Interviewer: What is the target, and where does the binder sit?

Designer: It is a plasmid stabilization system protein from Bacillales. The site spans an exposed loop, strands rich in basic residues and a helical stretch near the C-terminus.

Interviewer: The target sequence is: MYDLKIDKQAAMYLKKADELTRKKLINALTELAEAPFSDPNVKRLKGYTDLFRKRVGDFRIIFEINQGNLIVLILKIGSPSDIYKK

The starting binder, an antibody Fv, is: VH: EVQLVQSGAEVKKPGASVKVSCKASGYTFTKFLMHWVRQAPGQGLEWIGGIEPKSGETKYRRKFQGRVTMTADTSTSTVYMELSSLRSEDTAVYYCTRMLAPIYRKSKEYWGQGTLVTVSS VL: DVQVTQSPSSLSASVGDRVTITCRSSQSLEDDDGDIYLSWYLHKPGKAPQLLIYGASNRASGVPDRFSGSGSGTDFTLTISSLQPEDFATYYCLQDLDDIPTFGQGTKVEIK

Co-folded model of the target and the binder:
């Protein structure tokens, strides 16, 4: 299983989310840490070797996989309109 | 600063091969794919292929399959494109590029300066 | 293979004109998630291509706001609201739905 690490933007997003949304997103992050390569909602981002996107309803999770250290690093969480901006 | 610096211009005869280099600096070489794009005189832009530097895995446009080989040397942060059985229509400027969606603030698309390859009898 | 076709292949315009270029794809460039795999590039002789628009409608960093993109599915448009002297160039759309990207044939924008 992979260690889950959460970057500042993603952590803040989870903190500000309502309870139902937070639970949904945390469950999705747990699924990523368990089996990131078998998740049908995961795509590799064009042009990157180890950067991925997971769809969770109306949310997107941007994450990086470090296979050598068995780490899933959550970089960004947001809506489709926000996630591809700054 | 990110830079992609290509090898110099080449003049080749039909039937020969050419190997163009692209040295990357200013970023983690193995985190990004590298692509090659060319433009022949009076023609549009044409994608040739791409390579994942970490694994060496490649994808090529069908028309180049069998004539193109892309390789990467992670110790020098350099990708190479070799095109064999050259024809006059292979005369073009060849670019390496780190094409990617600008999804992360510090990740941008960069292009090499281009390498003119001239194939003439 | 996904094909993209631009229209027109060339046009003549004056500084200040509104310019519109279209790109049509042989199949939808929109995936199940609503992500759109179409980009627009500017290319001048002797210079490397420059990314203008990604995801059909998002301006790349440093691109002036006179450039805008629109469209979905198979039909896409690049608009230059007020043409400037530095905008005379050849413009390309690029699809990257699968891992084999393809450029349109290009649209040359010339001074009238």
């Amino acid at each position: 299983m992979y260690d889950l690490k959460i970057d500042k933007q993603a952590a803040m997003y989870l903190k500000k989310a309502d309870e139902l949304t937070r639970k949904k997103l945390i469950n999705a992050l747990t699924e990523l840490a368990e089996a990131p390569f078998s998740d049908p909602n995961v795509k590799r981002l064009k042009g990157y070797t180890d950067l991925f996107r997971k769809r969770v309803g109306d949310f997107r999770i941007i994450f990086e996989i470090n296979q050598g250290n068995l780490i899933v690093l959550i970089l960004k969480i947001g809506s489709p309109s926000d996630i591809y901006k700054k | 600063e990110v830079q992609l610096v290509q090898s110099g211009a080449e003049v080749k005869k039909p039937g020969a091969s050419v190997k163009v280099s692209c040295k990357a600096s200013g970023y983690t070489f193995t985190k990004f794919l590298m692509h090659w794009v060319r433009q022949a005189p009076g023609q549009g832009l044409e994608w040739i292929g791409g390579i994942e530097p970490k694994s060496g895995e490649t994808k090529y446009r069908r028309k180049f399959q069998g004539r193109v080989t892309m390789t990467a040397d992670t110790s020098t942060s350099t990708v190479y494109m070799e095109l064999s059985s050259l024809r006059s229509e292979d005369t073009a400027v060849y670019y390496c590029t780190r094409m990617l969606a600008p999804i992360y603030r510090k990740s941008k698309e960069y292009w090499g300066q281009g390498t003119l390859v001239t194939v003439s009898s | 293979d996904v094909q993209v076709t631009q229209s027109p292949s060339s046009l003549s315009a004056s500084v200040g004109d509104r310019v519109t270029i279209t790109c049509r794809s042989s199949q939808s460039l929109e995936d199940d998630d609503g992500d759109i795999y179409l980009s627009w590039y500017l290319h001048k002789p002797g210079k490397a291509p420059q990314l203008l628009i990604y995801g059909a409608s998002n301006r790349a960093s440093g691109v002036p706001d006179r450039f805008s993109g629109s469209g979905s599915g198979t039909d896409f448009t690049l608009t230059i609201s007020s043409l400037q002297p530095e905008d005379f160039a050849t413009y390309y759309c690029l699809q990257d739905l699968d891992d084999i990207p393809t450029f349109g044939q290009g649209t040359k924008v010339e001074i009238k």

How should we read the comparisons?

Designer: The structures are predictions, and every change in binding is computed from them, not measured. Each trial is compared with the baseline, the best design so far. HC and LC mark the binder's heavy and light chains, numbered sequentially along each chain.

Interviewer: What happens with HC K31N and HC L100M?

Designer: HC Lys31, in CDR-H1, hydrogen-bonds through its backbone to target Thr49 and forms a salt bridge with target Glu64. HC Leu100, in CDR-H3, rests against target Gly47 and Tyr48. Predicted affinity decreases. The variant cannot be placed reliably, so contacts offer no explanation.

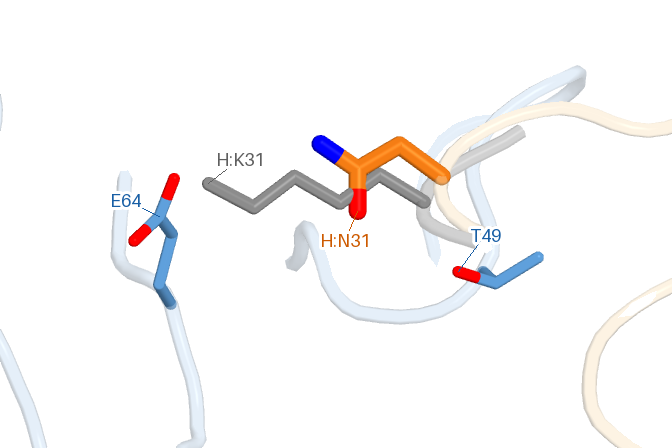
HC K31N is shown near target Thr49 and Glu64, with the old side chain gray, the new one orange and target residues blue. The close-ups each come from a single predicted structure, whose polar contacts are dashed; some don't hold up in repeat predictions, and the text doesn't count them.

Interviewer: And HC K31Y with LC D99S?

Designer: This replaces the same lysine along with LC Asp99, which pairs with target Lys46 from CDR-L3. Computed binding goes down. Losing salt bridges is a plausible cause, though the modelled complex is too uncertain to tell.

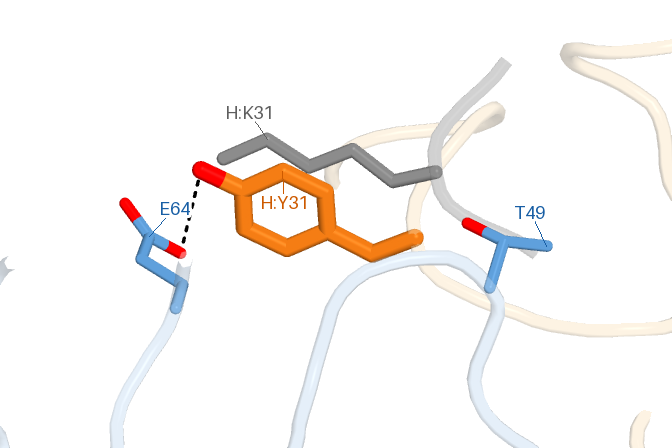
HC K31Y is shown with target Thr49 and Glu64.

Interviewer: What about HC L100Y and HC S107V?

Designer: Both original CDR-H3 residues lie against target Tyr48, and the leucine also meets target Gly47. Predicted binding is essentially unchanged. The tyrosine finds no lasting partner and the valine only grazes target Tyr48, suggesting that the original packing contributes little.

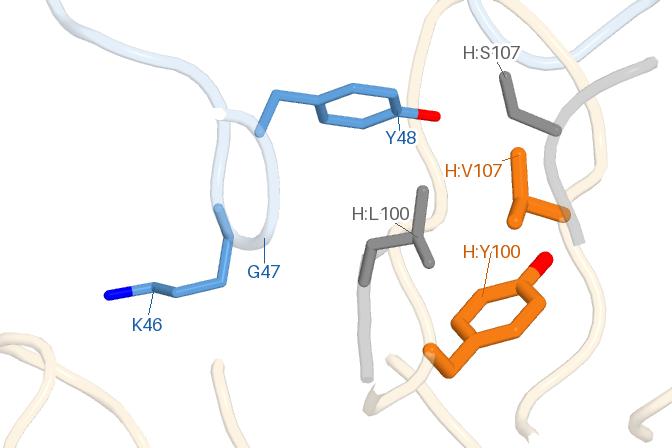
HC S107V and HC L100Y appear beside target Lys46, Gly47 and Tyr48.

Interviewer: How do HC L33T and HC I103V fare?

Designer: HC Leu33 contacts target Gly47 and Tyr48, with a hydrogen bond between its backbone and the glycine's. HC Ile103 leans on target Leu45 and Tyr84. Predicted affinity stays about level. Threonine keeps the bond and packing at target Gly47, valine just brushes target Tyr84, and HC Ala101 gains contact with target Lys46, perhaps offsetting the losses.

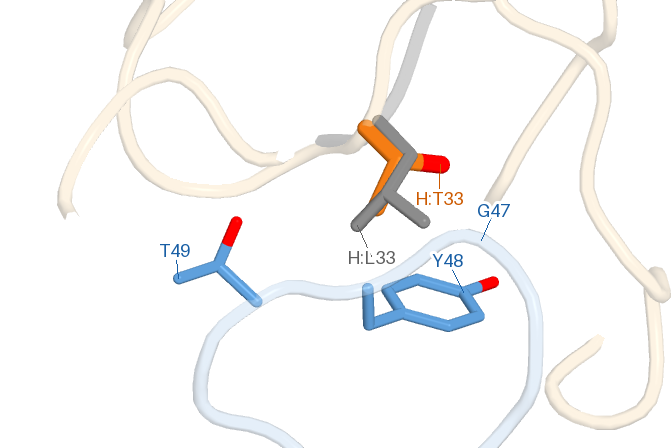
HC L33T is shown with target Gly47, Tyr48 and Thr49.

Interviewer: What does HC I103L do alongside LC L97I?

Designer: Besides that isoleucine, this changes LC Leu97, whose backbone hydrogen-bonds to target Lys46. Computed binding hardly moves. HC Leu103 retains target Tyr84, LC Ile97 makes only faint contact with target Lys46, and LC Asp35 loses its packing against target Tyr84. These shifts appear tolerable.

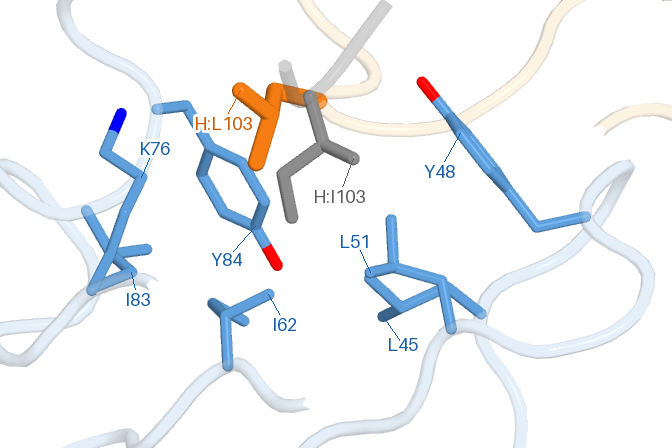
HC I103L appears among target Leu45, Tyr48, Leu51, Ile62 and Tyr84.

Interviewer: And HC I103L with LC L97Y?

Designer: The same starting contacts are at stake, and predicted binding is again about unchanged. HC Leu103 skims target Tyr48, Ile83 and Tyr84. LC Tyr97 keeps the backbone bond to target Lys46, so side-chain identity seems to matter little there.

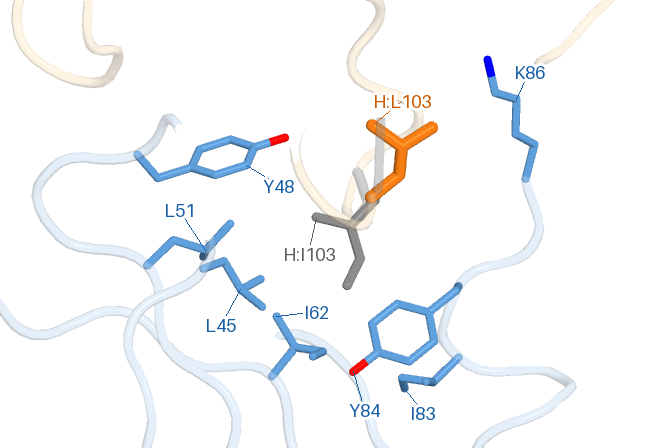
HC I103L is drawn with target residues including Tyr48, Ile83 and Tyr84.

Interviewer: What follows from HC K31W and LC Y37Q?

Designer: HC Lys31 engages target Thr49 and Glu64, while LC Tyr37, in CDR-L1, lies against target Lys46. The pair is predicted to impair binding severely. No dependable arrangement emerges, so the cause stays open.

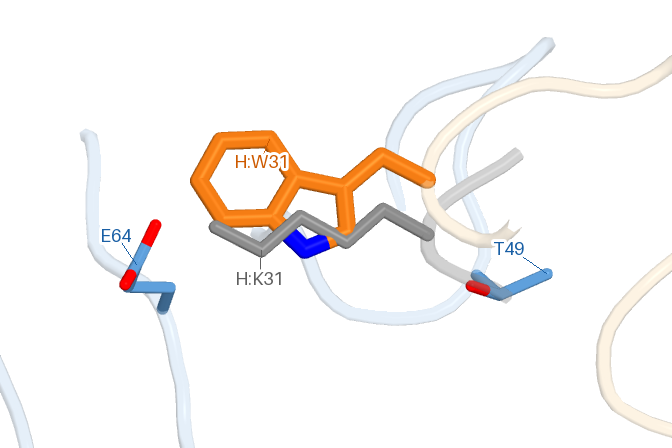
HC K31W is shown near target Thr49 and Glu64.

Interviewer: How about HC I103Y with LC D35N?

Designer: HC Ile103 touches target Leu45 and Tyr84, and LC Asp35 both contacts and hydrogen-bonds to that tyrosine. Predicted affinity increases, and both mutations enter the baseline. HC Tyr103 keeps the isoleucine's partners and reaches target Leu51 and Ile62, while LC Asn35 scarcely meets target Tyr84. Elsewhere, HC Ala101 settles against target Gly47 and LC Asp96 gains a salt bridge to target Lys46. The ring probably fills a hydrophobic patch that isoleucine, valine and leucine cannot span, although neither mutation is tested alone.

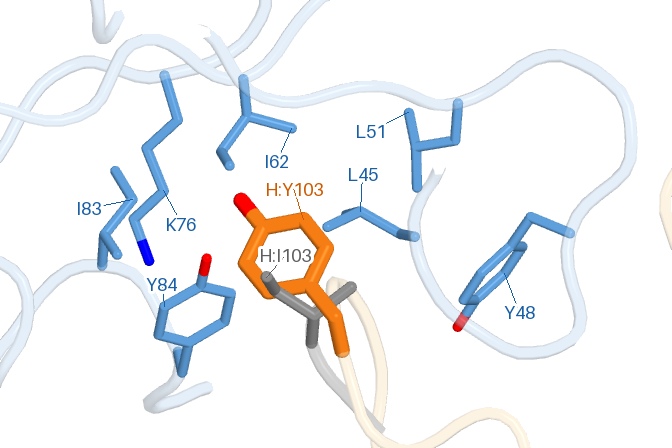
HC I103Y appears among target Leu45, Tyr48, Leu51, Ile62 and Tyr84.

Interviewer: What happens with HC Y104D and HC R105K?

Designer: In CDR-H3, HC Tyr104 rests on target Leu75, and HC Arg105 lightly brushes target Tyr48. Computed binding goes up sharply, making this the baseline. The backbone of HC Asp104 hydrogen-bonds to target Tyr48, while HC Lys105 bonds to the backbone of target Tyr84 and lies along target Lys86. HC Pro102 and HC Tyr103 also gain contact with target Lys46 and Tyr48, respectively. The whole loop may seat better, with the credit belonging to the pair.

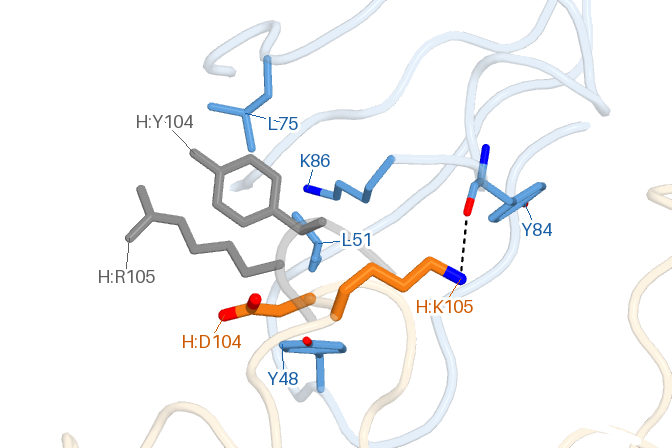
HC Y104D and HC R105K are shown with target Tyr48, Leu51, Leu75, Tyr84 and Lys86.

Interviewer: And HC L33N with LC D32N?

Designer: In this baseline, HC Leu33 touches and bonds to target Gly47. LC Asp32 forms salt bridges with target Arg53 and Arg55, and its backbone bonds to target Arg60. Predicted binding is greatly reduced. HC Asn33 keeps only the backbone bond, LC Asn32 hardly reaches target Arg55 and Arg60, and HC backbone bonds to target Tyr48 and Thr49 are lost elsewhere. Removing a charge beside arginines probably costs attraction, and the hold on the target loop may loosen too.

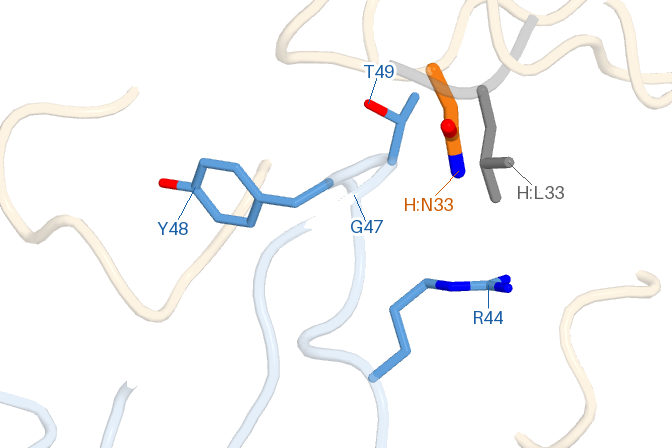
HC L33N is shown with target Arg44, Gly47, Tyr48 and Thr49.

Interviewer: What about HC L33Y and HC K105R?

Designer: The leucine sits on target Gly47, and the lysine engages target Tyr84 and Lys86. Predicted affinity decreases steeply. HC Tyr33 actually adds contacts with target Arg44, Tyr48 and Thr49, including a hydrogen bond to the arginine. HC Arg105 stays beside target Lys86 but lacks the bond to target Tyr84. That bond may matter, or the larger ring may fit awkwardly.

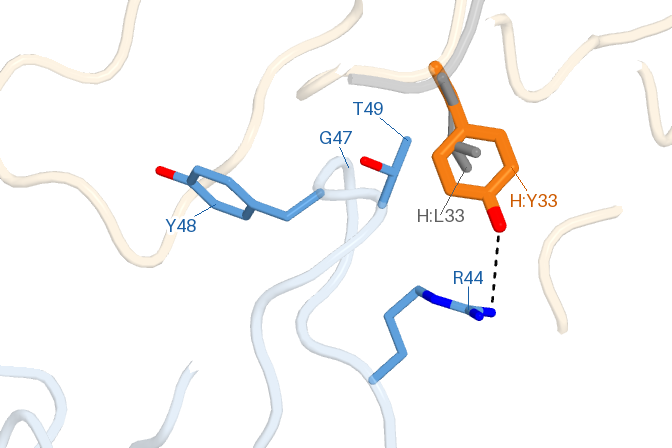
HC L33Y appears beside target Arg44, Gly47, Tyr48 and Thr49.

Interviewer: How do LC D31N and LC D33P fare?

Designer: LC Asp31 pairs with target Lys43, while LC Asp33 pairs with target Arg53 and Arg60 and hydrogen-bonds to target Tyr84. The combination is predicted to diminish binding greatly. LC Asn31 makes a backbone bond to target Arg55, and the proline only skims target Arg60 and Pro80. LC Asp32 shifts a salt bridge from target Arg55 to Arg60, and LC Tyr37 leaves target Lys46. The rearranged CDR-L1 apparently cannot make up for its lost charge.

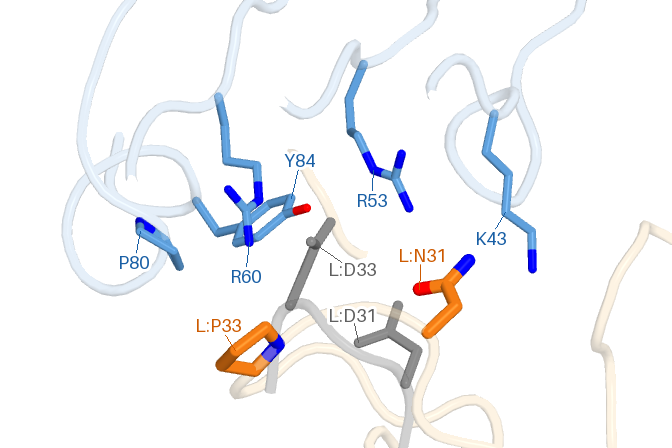
LC D33P and LC D31N are shown with target Lys43, Arg53, Arg60, Pro80 and Tyr84.

Interviewer: What does HC K31T do with LC I100P?

Designer: HC Lys31 now holds target Thr49 through backbone hydrogen bonds, and LC Ile100 has no stable target contact. Computed binding goes down markedly. Threonine keeps the backbone-to-backbone bond but loses the other link to target Thr49, and proline stays off the target. That small difference hardly explains the drop, though proline might distort CDR-L3.

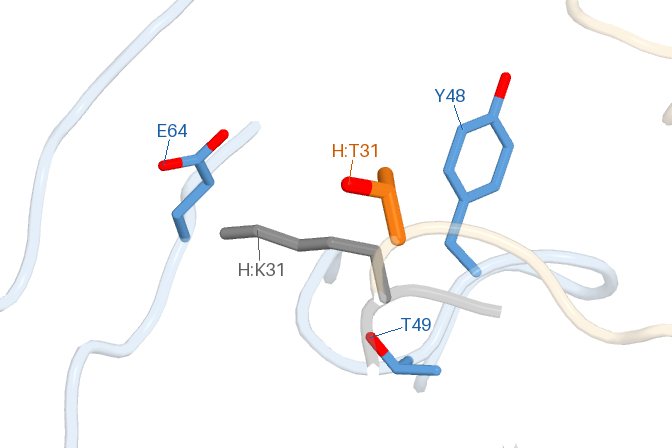
HC K31T is drawn with target Tyr48, Thr49 and Glu64.

Interviewer: And HC L33Y with LC D99S?

Designer: HC Leu33 contacts target Gly47, and LC Asp99 now pairs with target Arg44. Predicted binding is reduced. The tyrosine again spreads across the target loop and bonds to target Arg44, while serine finds no steady partner. Both trials containing HC L33Y lose ground despite its extra contacts, so the ring may be unhelpful, but the missing salt bridge could also explain this one.

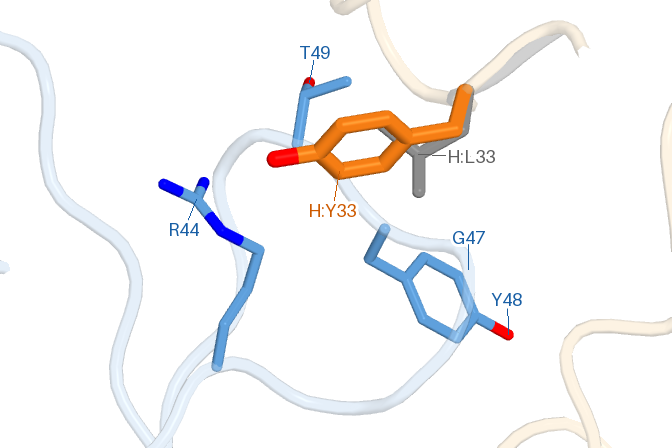
HC L33Y is shown near target Arg44, Gly47, Tyr48 and Thr49.

Interviewer: What happens with HC F32Y and HC Y103E?

Designer: HC Phe32 lies against target Tyr48, and HC Tyr103 nestles among target Leu45, Tyr48, Leu51, Ile62 and Tyr84. Predicted affinity decreases greatly. HC Tyr32 preserves its contact. HC Glu103 gains a salt bridge to target Lys76 but gives up target Ile62 and Tyr84, and HC Ala101 and HC Lys105 lose packing too. Placing a charge among hydrophobic residues likely costs more than the salt bridge returns.

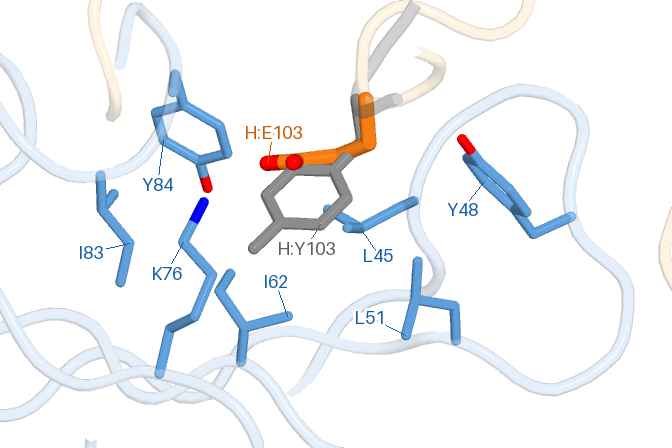
HC Y103E appears among target Leu45, Tyr48, Leu51, Ile62, Lys76 and Tyr84.

Interviewer: Which design ranks highest overall?

Designer: The one carrying HC I103Y, HC Y104D, HC R105K and LC D35N. Its predicted binding is greatly improved over the start, with moderate confidence in the modelled interface. Its sequence is: VH: EVQLVQSGAEVKKPGASVKVSCKASGYTFTKFLMHWVRQAPGQGLEWIGGIEPKSGETKYRRKFQGRVTMTADTSTSTVYMELSSLRSEDTAVYYCTRMLAPYDKKSKEYWGQGTLVTVSS VL: DVQVTQSPSSLSASVGDRVTITCRSSQSLEDDDGNIYLSWYLHKPGKAPQLLIYGASNRASGVPDRFSGSGSGTDFTLTISSLQPEDFATYYCLQDLDDIPTFGQGTKVEIK

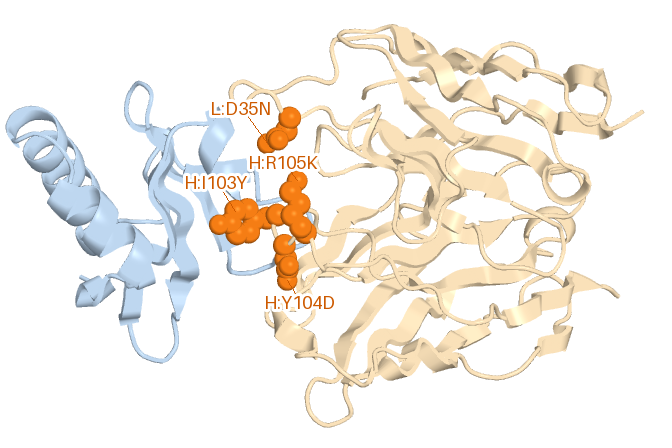
The whole final complex shows the target in pale blue, the binder in pale orange and side chains that differ from the start as orange spheres.

Interviewer: So what does this target want from a binder?

Designer: The predictions favor an aromatic residue at HC 103, covering the patch around target Leu45, Leu51, Ile62 and Tyr84, followed by HC Asp104 and HC Lys105. They favor aspartates at LC 31 to 33 facing target Lys43, Arg53, Arg55 and Arg60, with LC Asp96 and LC Asp99 meeting target Lys46 and Arg44. Backbone bonds from HC 30, 31 and 33 hold the target loop at Gly47 and Thr49, with lysine preferred at HC 31 and a modest side chain, leucine or threonine, at HC 33.

HC 100, HC 107 and LC 97 appear more forgiving. Because the mutations come in pairs, individual blame is uncertain, but the predictions argue against neutralizing the LC salt bridges, putting a charge at HC 103, or adding bulk at HC 33 simply to gain contacts.